Designing a small binder for a PaaX-like Cas2-like domain

The surface covered by this binder is made mostly of helices, with a short stretch of strand and some neighbouring loops, and it mixes hydrophobic side chains with polar and charged ones. It belongs to a protein from the Parcubacteria group that contains a PaaX-like central Cas2-like domain.

The target sequence is: MRKRIIYEPTLSDAALLILGGVSKIFIESFWPHPYYHTFCEHANKRSFRNAIDRLRSRDLIVGERQKGGRVAFSLTKRGQKLADRIFLKLKLAKAKKWDGKWRLLIFDIPERIRARRDFFRKELQDFGFYQLQKSVWAYPYPLPKDFFDLWSDFNLDNHLVAIESAKITEDENLRNFFSL

The starting binder, a helical design of 69 residues, is: QNEVADLFFDFAQALKNGNYEEALKILKALAEQVGNEDIKELFKPAIDYLEEKIDDDDDDDDSIFDFDR

Predicted starting complex, target first:
Amino acid sequence: MRKRIIYEPTLSDAALLILGGVSKIFIESFWPHPYYHTFCEHANKRSFRNAIDRLRSRDLIVGERQKGGRVAFSLTKRGQKLADRIFLKLKLAKAKKWDGKWRLLIFDIPERIRARRDFFRKELQDFGFYQLQKSVWAYPYPLPKDFFDLWSDFNLDNHLVAIESAKITEDENLRNFFSL
Amino acid sequence: QNEVADLFFDFAQALKNGNYEEALKILKALAEQVGNEDIKELFKPAIDYLEEKIDDDDDDDDSIFDFDR
Repeated sequence: MRKRIIYEPTLSDAALLILGGVSKIFIESFWPHPYYHTFCEHANKRSFRNAIDRLRSRDLIVGERQKGGRVAFSLTKRGQKLADRIFLKLKLAKAKKWDGKWRLLIFDIPERIRARRDFFRKELQDFGFYQLQKSVWAYPYPLPKDFFDLWSDFNLDNHLVAIESAKITEDENLRNFFSL
Repeated sequence: QNEVADLFFDFAQALKNGNYEEALKILKALAEQVGNEDIKELFKPAIDYLEEKIDDDDDDDDSIFDFDR
């Protein structure tokens, strides 16, 4: 029996959320000097350093070396957009009381962006939607305006129809998926 | 009922609202709840930033002048 997986931030997600809320983070001893290997062992875990390096390589954050070995990290414009999307996933994942209504999205991927179909399907799954049919996705809670604003950046707001319904026939799997 | 996810949302919301003292309180609570040590290491510089931000705002007279509109 399939159950909804509650979104949980990764290390990269947490870094983007924190940087999205503060202008800069100054990290002492994060930046290893190649010659002084033992310095890195005291300051940072390898997983954290690897996550930061990956965010930098993807142009999501920028680091400015400071005097004394510190690095100041901040979000790029692309990083801020991703941080906003992660915030929205957390907002939708917050526990809510069900009002007994369903929100349906009819999501028709246009031919010009067909190659990104798997990306959008994965995003809807990450937001916690249940796929009723190939193009039909269900959610039990109200959808905020900033959820719909997300899709305008992908030029998809004209290909997304939202319907609120008091009833869906044969909804046993759907209610079980959301524990309703 | 993922307390960590709820705390992350509340933290981000407090930051968005400019409630830095509330954001700091939540971030410290996150440090107690998070089982991933790599995420805890991220919290240390964020706590330092927020404490500096709060101290700067408390020492400034700007809040008095903001009421002079």

All structures and binding outcomes here come from a computer model, not from measurement. Each variant is compared with the parent sequence, the best design so far, and mutations are always in the binder. The model cannot place the starting design on the target with confidence, so its residues have no reliable contacts.

What does E to Q at position 41, in the third helix, do? It removes a negative charge while keeping the side chain's size. The variant ranks about level with the parent sequence and is not kept. Its placement remains uncertain, so losing this charge is not enough to settle the binder.

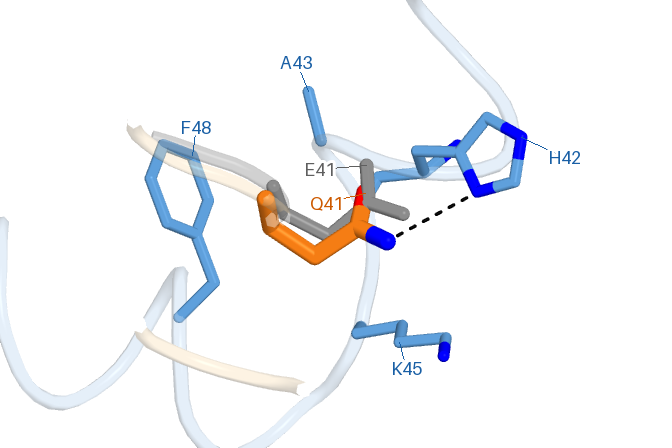
E to Q at position 41 near target H42, A43, K45 and F48, with the old side chain gray, the new one orange and target residues blue, as in all close-ups. Throughout, dashed lines are the polar contacts of just the one model drawn; the description keeps to bonds found in a majority of the models.

What happens with Q to D at position 13, I to T at position 26 and P to I at position 45, one in each helix? None of the old residues has a known partner. Predicted binding is essentially unchanged, and the parent sequence stays. There is still no dependable pose to show whether the mutations are each neutral or cancel out.

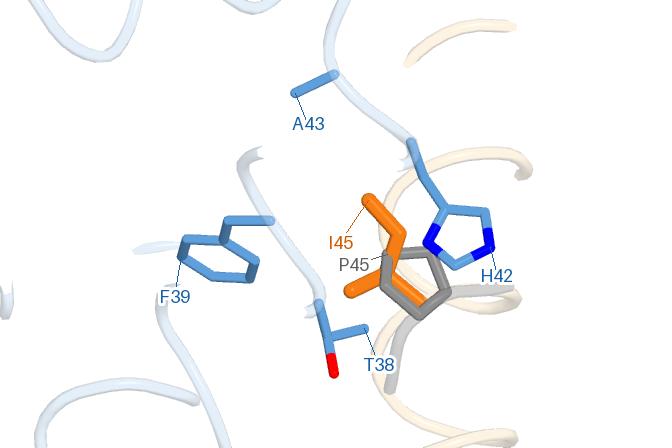
P to I at position 45 near target T38, F39, H42 and A43, with the old binder laid onto the new pose.

How does F to W at position 9 fare? This enlarges an aromatic side chain in the first helix whose contacts are not established. The mutation is predicted to impair binding and is dropped. The bulkier ring may fit poorly, though no trustworthy structure backs that guess.

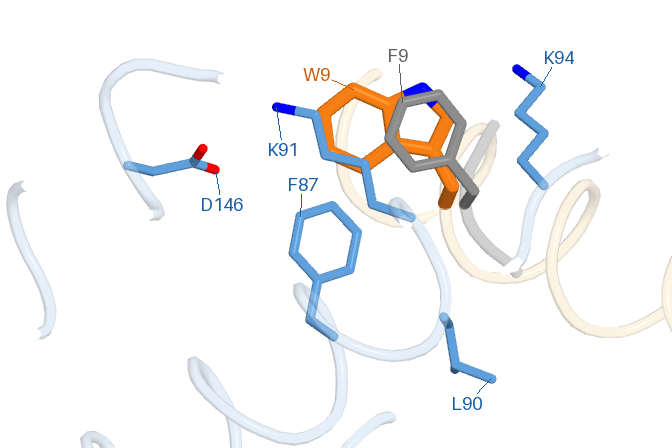
F to W at position 9 near target F87, L90, K91, K94 and D146.

What about F to Y at position 9, together with Q to D at position 1, the binder's tip? These add a hydroxyl to the ring and a charge to the terminus. The pair is expected neither to help nor to hurt, and is set aside. The pose stays unresolved, but tyrosine seems to be tolerated, perhaps because it preserves the ring's shape.

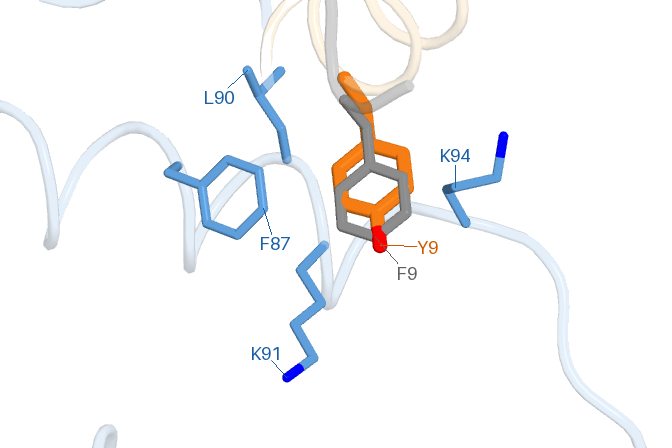
F to Y at position 9 near target F87, L90, K91 and K94.

What follows from A to L at position 12 and I to F at position 39? Both add hydrophobic bulk, in the first and third helices. This variant ranks lower and is discarded. Crowding is a possible cause, but with no clear placement it cannot be traced to either mutation.

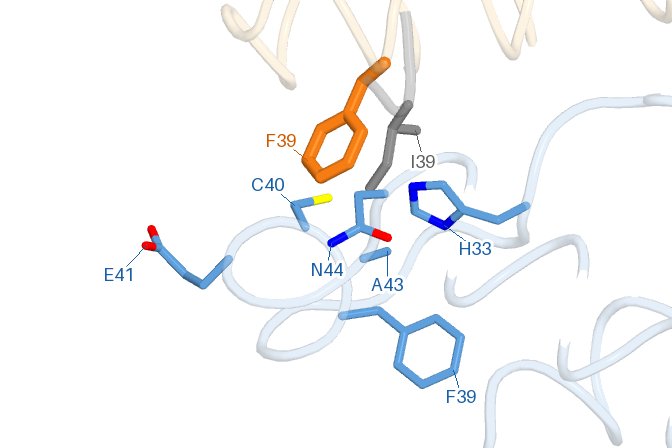
I to F at binder position 39 near target H33, F39, C40 and N44, with the old binder laid onto the new pose.

How does the model respond to D to S at position 38? A small neutral side chain replaces an acid in the third helix that has no assigned partner. The ranking barely moves, so D38 stays. The serine does have definable contacts, lying against target L11 and hydrogen bonding to target S47, but they bring no predicted advantage.

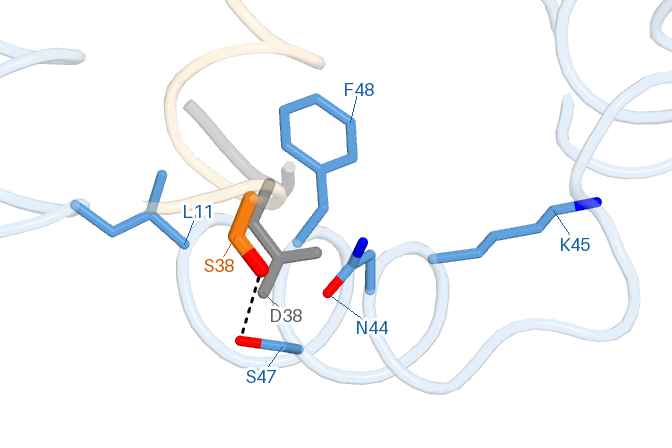
D to S at position 38 near target L11, N44, K45, S47 and F48.

What is the effect of F to L at position 9 with L to A at position 50? Both shrink hydrophobic residues, in the first and third helices. By the model, the variant is less likely to bind, and it goes no further. No contacts can be assigned; the lost bulk could matter at the interface or within the binder's own core.

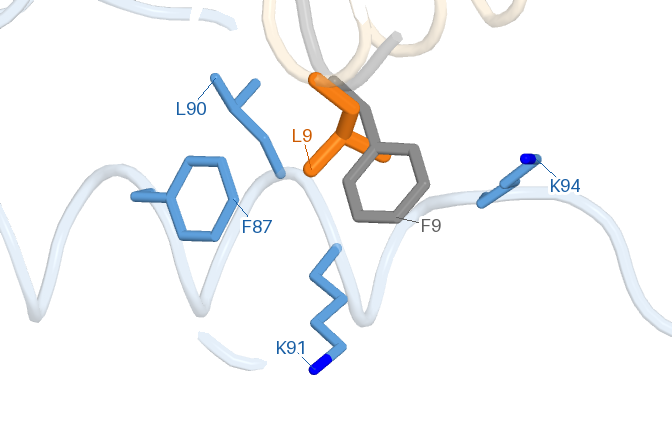
F to L at position 9 near target F87, L90, K91 and K94.

What if the mutations are L to T at position 15 and L to D at position 50? Two helical leucines with unknown partners become polar. The change is expected to hurt, and both leucines remain. The pose offers no explanation, although threonine and aspartate both suit helices less well than leucine does.

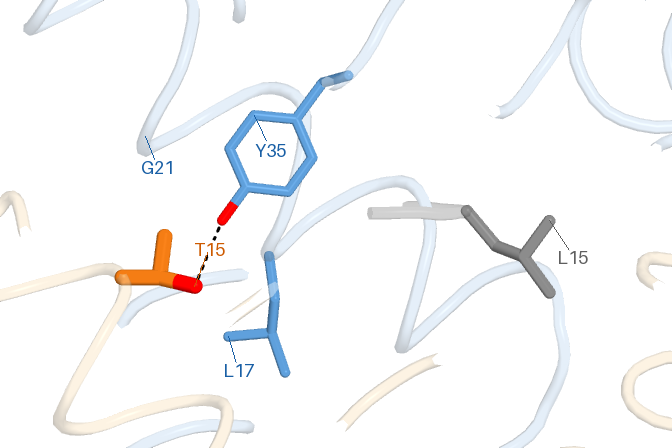
L to T at position 15 near target L17, G21 and Y35, with the old binder laid onto the new pose.

How do F to E at position 9 and E to V at position 37 work together? The first helix trades a ring for a charge, and the third trades a charge for a hydrophobic group. The modelled interaction gets weaker, so the parent sequence stands. Losing the ring may contribute, but the mutations are not separated and the placement is again unreliable.

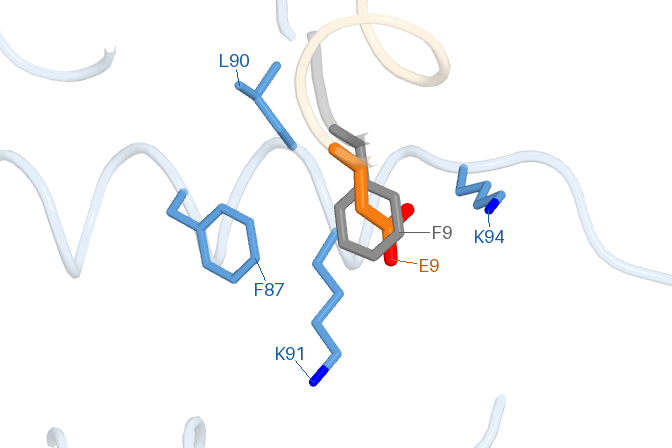
F to E at position 9 near target F87, L90, K91 and K94.

What does F to V at position 43 do? A large ring in the third helix, with no established contact, gives way to a small branched side chain. This is predicted to improve binding greatly, and the variant becomes the parent sequence. The binder now takes a definite position, with its first and third helices against the target. V43 itself only grazes target I18, which cannot explain so large a gain. More plausibly, the phenylalanine keeps the helices from packing or docking in this arrangement.

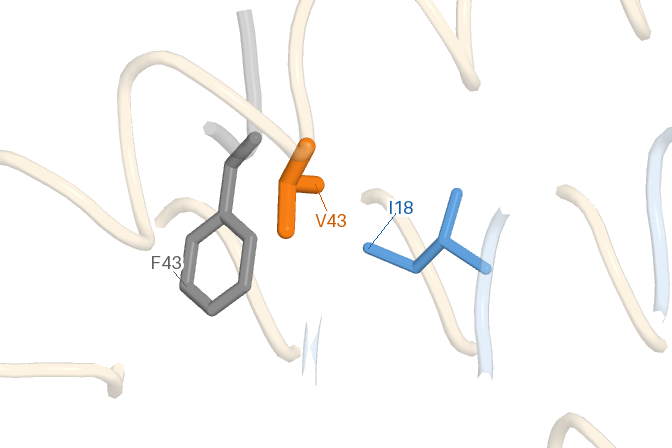
F to V at position 43 beside target I18.

What comes of N to F at position 2 and A to V at position 46? In the parent sequence, N2 rests against target E8 and hydrogen bonds to it, while A46, in the third helix, lightly brushes target I18 and I25. The variant ranks far lower and is dropped. The model can no longer place the binder reliably. Phenylalanine cannot form the asparagine's side-chain hydrogen bond, and valine may be too wide for its spot; either could be responsible.

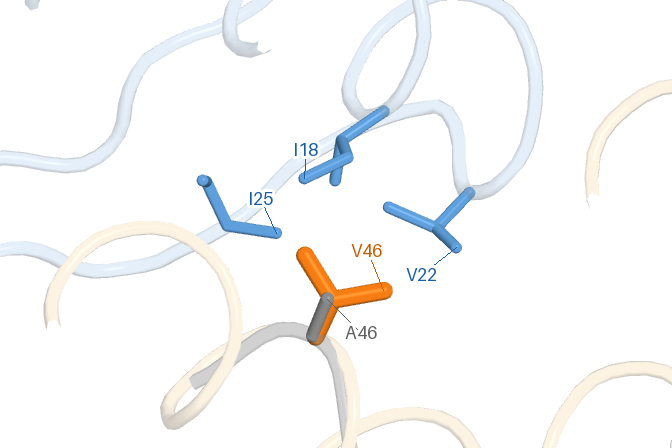
A to V at position 46 near target I18, V22 and I25, with the variant laid onto the earlier design's pose.

What about F to W at position 9, L to I at position 15 and Y to V at position 49? F9 lies against target F87, L90, K91 and K94, and L15 against target G21. Y49, in the third helix, covers target V22 and hydrogen bonds to its backbone and to target S23. The combination is predicted to impair binding and is not kept.

W9 and I15 keep the same partners, while V49 touches target V22, F26 and Y35 without the hydrogen bonds. The pose shifts: binder N2, F8 and Y20 gain contacts with target I6, L90 and I25 respectively, but binder K16 leaves target F87 and binder L50 leaves target V22. The lost hydrogen bonds may matter, as may the tryptophan, which also ranks lower on its own in the starting design.

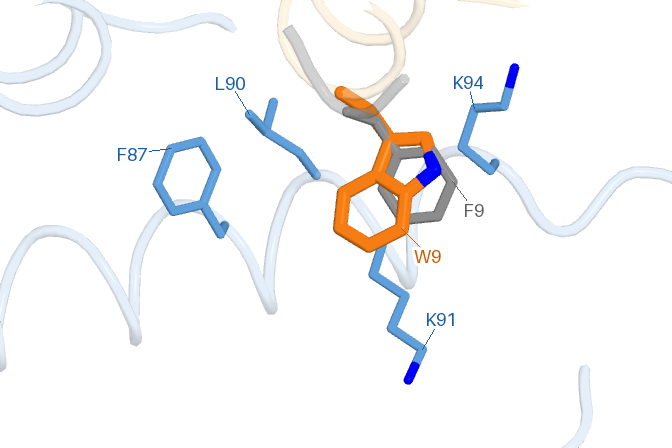
F to W at position 9 beside target F87, L90, K91 and K94.

What happens with N to K at position 2, F to I at position 9 and A to D at position 46? The old residues supply the hydrogen bond to target E8, the ring against target F87 and L90, and a light touch on target I18 and I25. By the model, this variant is much less likely to bind, and it is discarded. No dependable pose survives. A charge beside two isoleucines would be costly to bury, but the other mutations could contribute just as much.

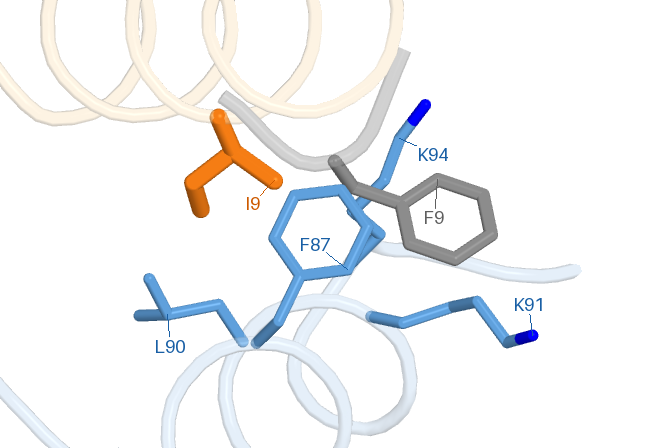
F to I at position 9 near target F87, L90, K91 and K94.

How do K to R at position 16 and P to I at position 45 fare? K16, in the first helix, leans on target F87, and P45 only skims target I25 and F26. The modelled interaction gets stronger, and both mutations pass into the parent sequence.

R16 keeps the contact with F87 and adds a salt bridge to target D84, while I45 settles against target I25. Binder Q13, A46 and Y49 also gain contacts with target F87, I18 and F26 respectively. Arginine's long reach and flat charged group suit an acid next to an aromatic ring, and removing a proline may steady the third helix. The credit cannot be divided between them.

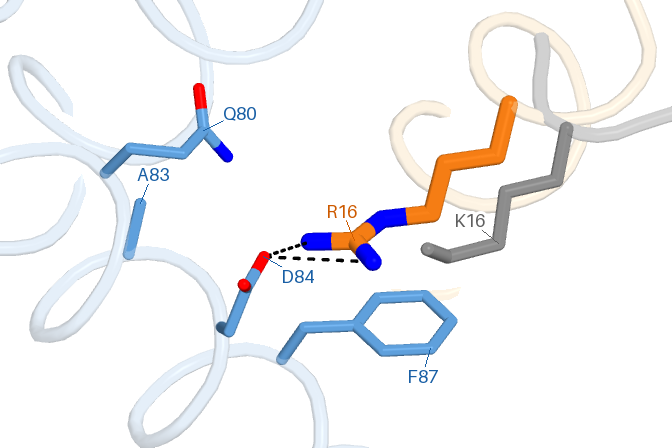
K to R at position 16 beside target Q80, A83, D84 and F87.

What does reversing a charge, E to R at position 41, do? In this parent sequence E41 forms a salt bridge with target K45. The mutation makes little difference to predicted binding and is left out. R41 loses the bridge and makes only glancing contact with target N44 and F48, which suggests that the ion pair is worth little.

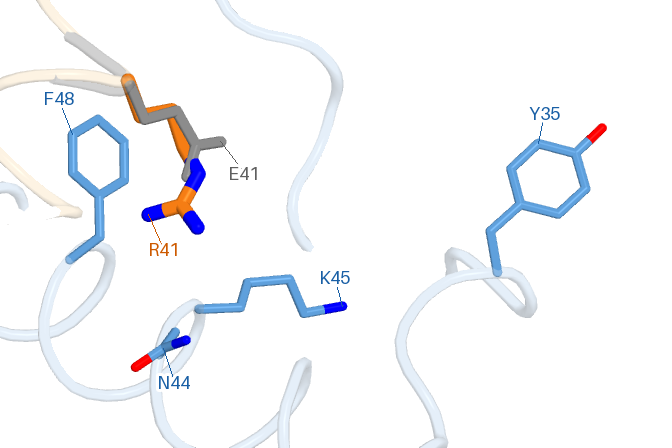
E to R at position 41 near target Y35, N44, K45 and F48.

What is the effect of F to Y at position 9, F to M at position 11 and D to G at position 58? F9 sits against target F87, L90, K91 and K94, F11 against target I18, and D58 in the acidic tail without a lasting partner. The variant ranks higher, and all three mutations are carried forward.

Y9 and M11 touch the same residues as before, G58 remains free, and binder I45 loses its contact with target I25, so the contacts do not explain the gain. Tyrosine's polar tip may suit the nearby lysines, or flexible methionine may fit more easily, but no variant tests either alone.

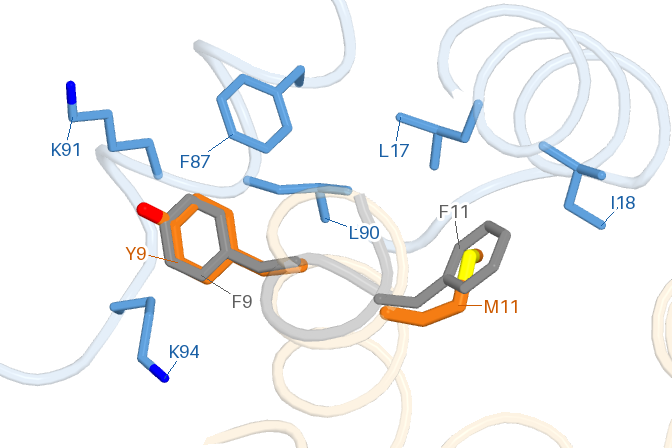
F to Y at position 9 and F to M at position 11, near target L17, I18, F87, L90, K91 and K94.

What about a hydrophobic side chain, E to I at position 41? In the current parent sequence, E41 makes only faint contact with target A43. No appreciable change in binding is predicted, and the glutamate stays. I41 rests on target H42 and F48, and binder D38 gains a salt bridge to target K45, while binder N2 loses its hydrogen bond to target E8. These changes may offset each other, or this position may simply matter little.

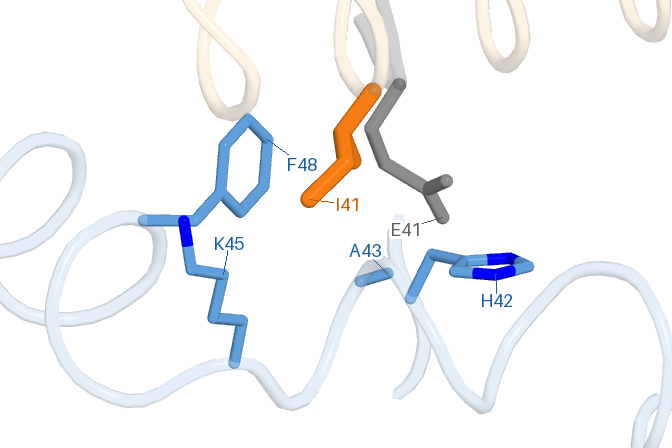
E to I at position 41 beside target H42, A43, K45 and F48.

What results from D to V at position 6, L to Q at position 15 and Y to L at position 49? D6, in the first helix, just reaches target K94; L15 lies on target G21 and V22; and Y49 spans target V22 and F26. The set is expected to hurt and is not adopted.

V6 still only brushes K94, Q15 keeps G21 alone, and L49 moves onto target I25. Binder M11 also loses target I18, and binder D38 its packing against target F48. Uncovering the hydrophobic patch around V22 is a likely cause, though the mutations are not separated.

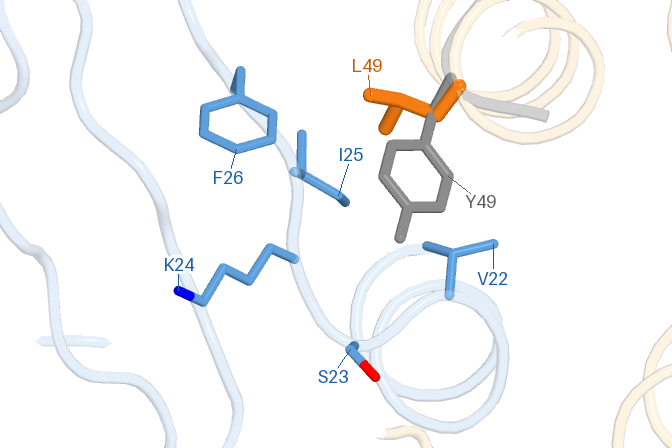
Y to L at position 49 near target V22, S23, K24, I25 and F26.

The best design overall carries Y9, M11, R16, V43, I45 and G58. It ranks far higher than the start, and its predicted interface is confident.

Its sequence is: QNEVADLFYDMAQALRNGNYEEALKILKALAEQVGNEDIKELVKIAIDYLEEKIDDDGDDDDSIFDFDR

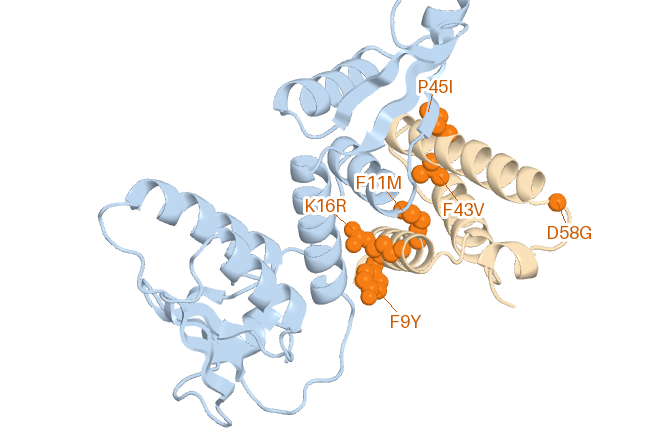
The whole final complex, with the target pale blue, the binder pale orange and side chains that differ from the start as orange spheres.

Against this target, the predictions favor two helices covering a largely hydrophobic surface. On the first, they favor tyrosine or phenylalanine at position 9 against target F87, L90, K91 and K94, and arginine at position 16 between target D84 and F87. Hydrophobic F8, M11 and L15 cover the target's P9, A14, L17, I18, G21 and V22. On the third helix, L42 meets target L11, A14, A15, I18 and F48, flanked by binder I39 and I45, and the ring of Y49 covers target V22 and F26. Binder N2, D10 and D38 add polar links to target E8, K94 and S47 respectively. The roles of F8, D10 and L42 rest on the modelled structure alone, since they are never mutated.

The clearest preference is for valine over bulky phenylalanine at position 43, while position 41 accepts every substitution tried with little predicted effect. The predictions argue against tryptophan at position 9. With less certainty, because the mutations come in groups, they also argue against nonaromatic residues at positions 9 and 49, replacing N2 or the leucines at positions 15 and 50, and putting a larger or charged side chain in place of A46.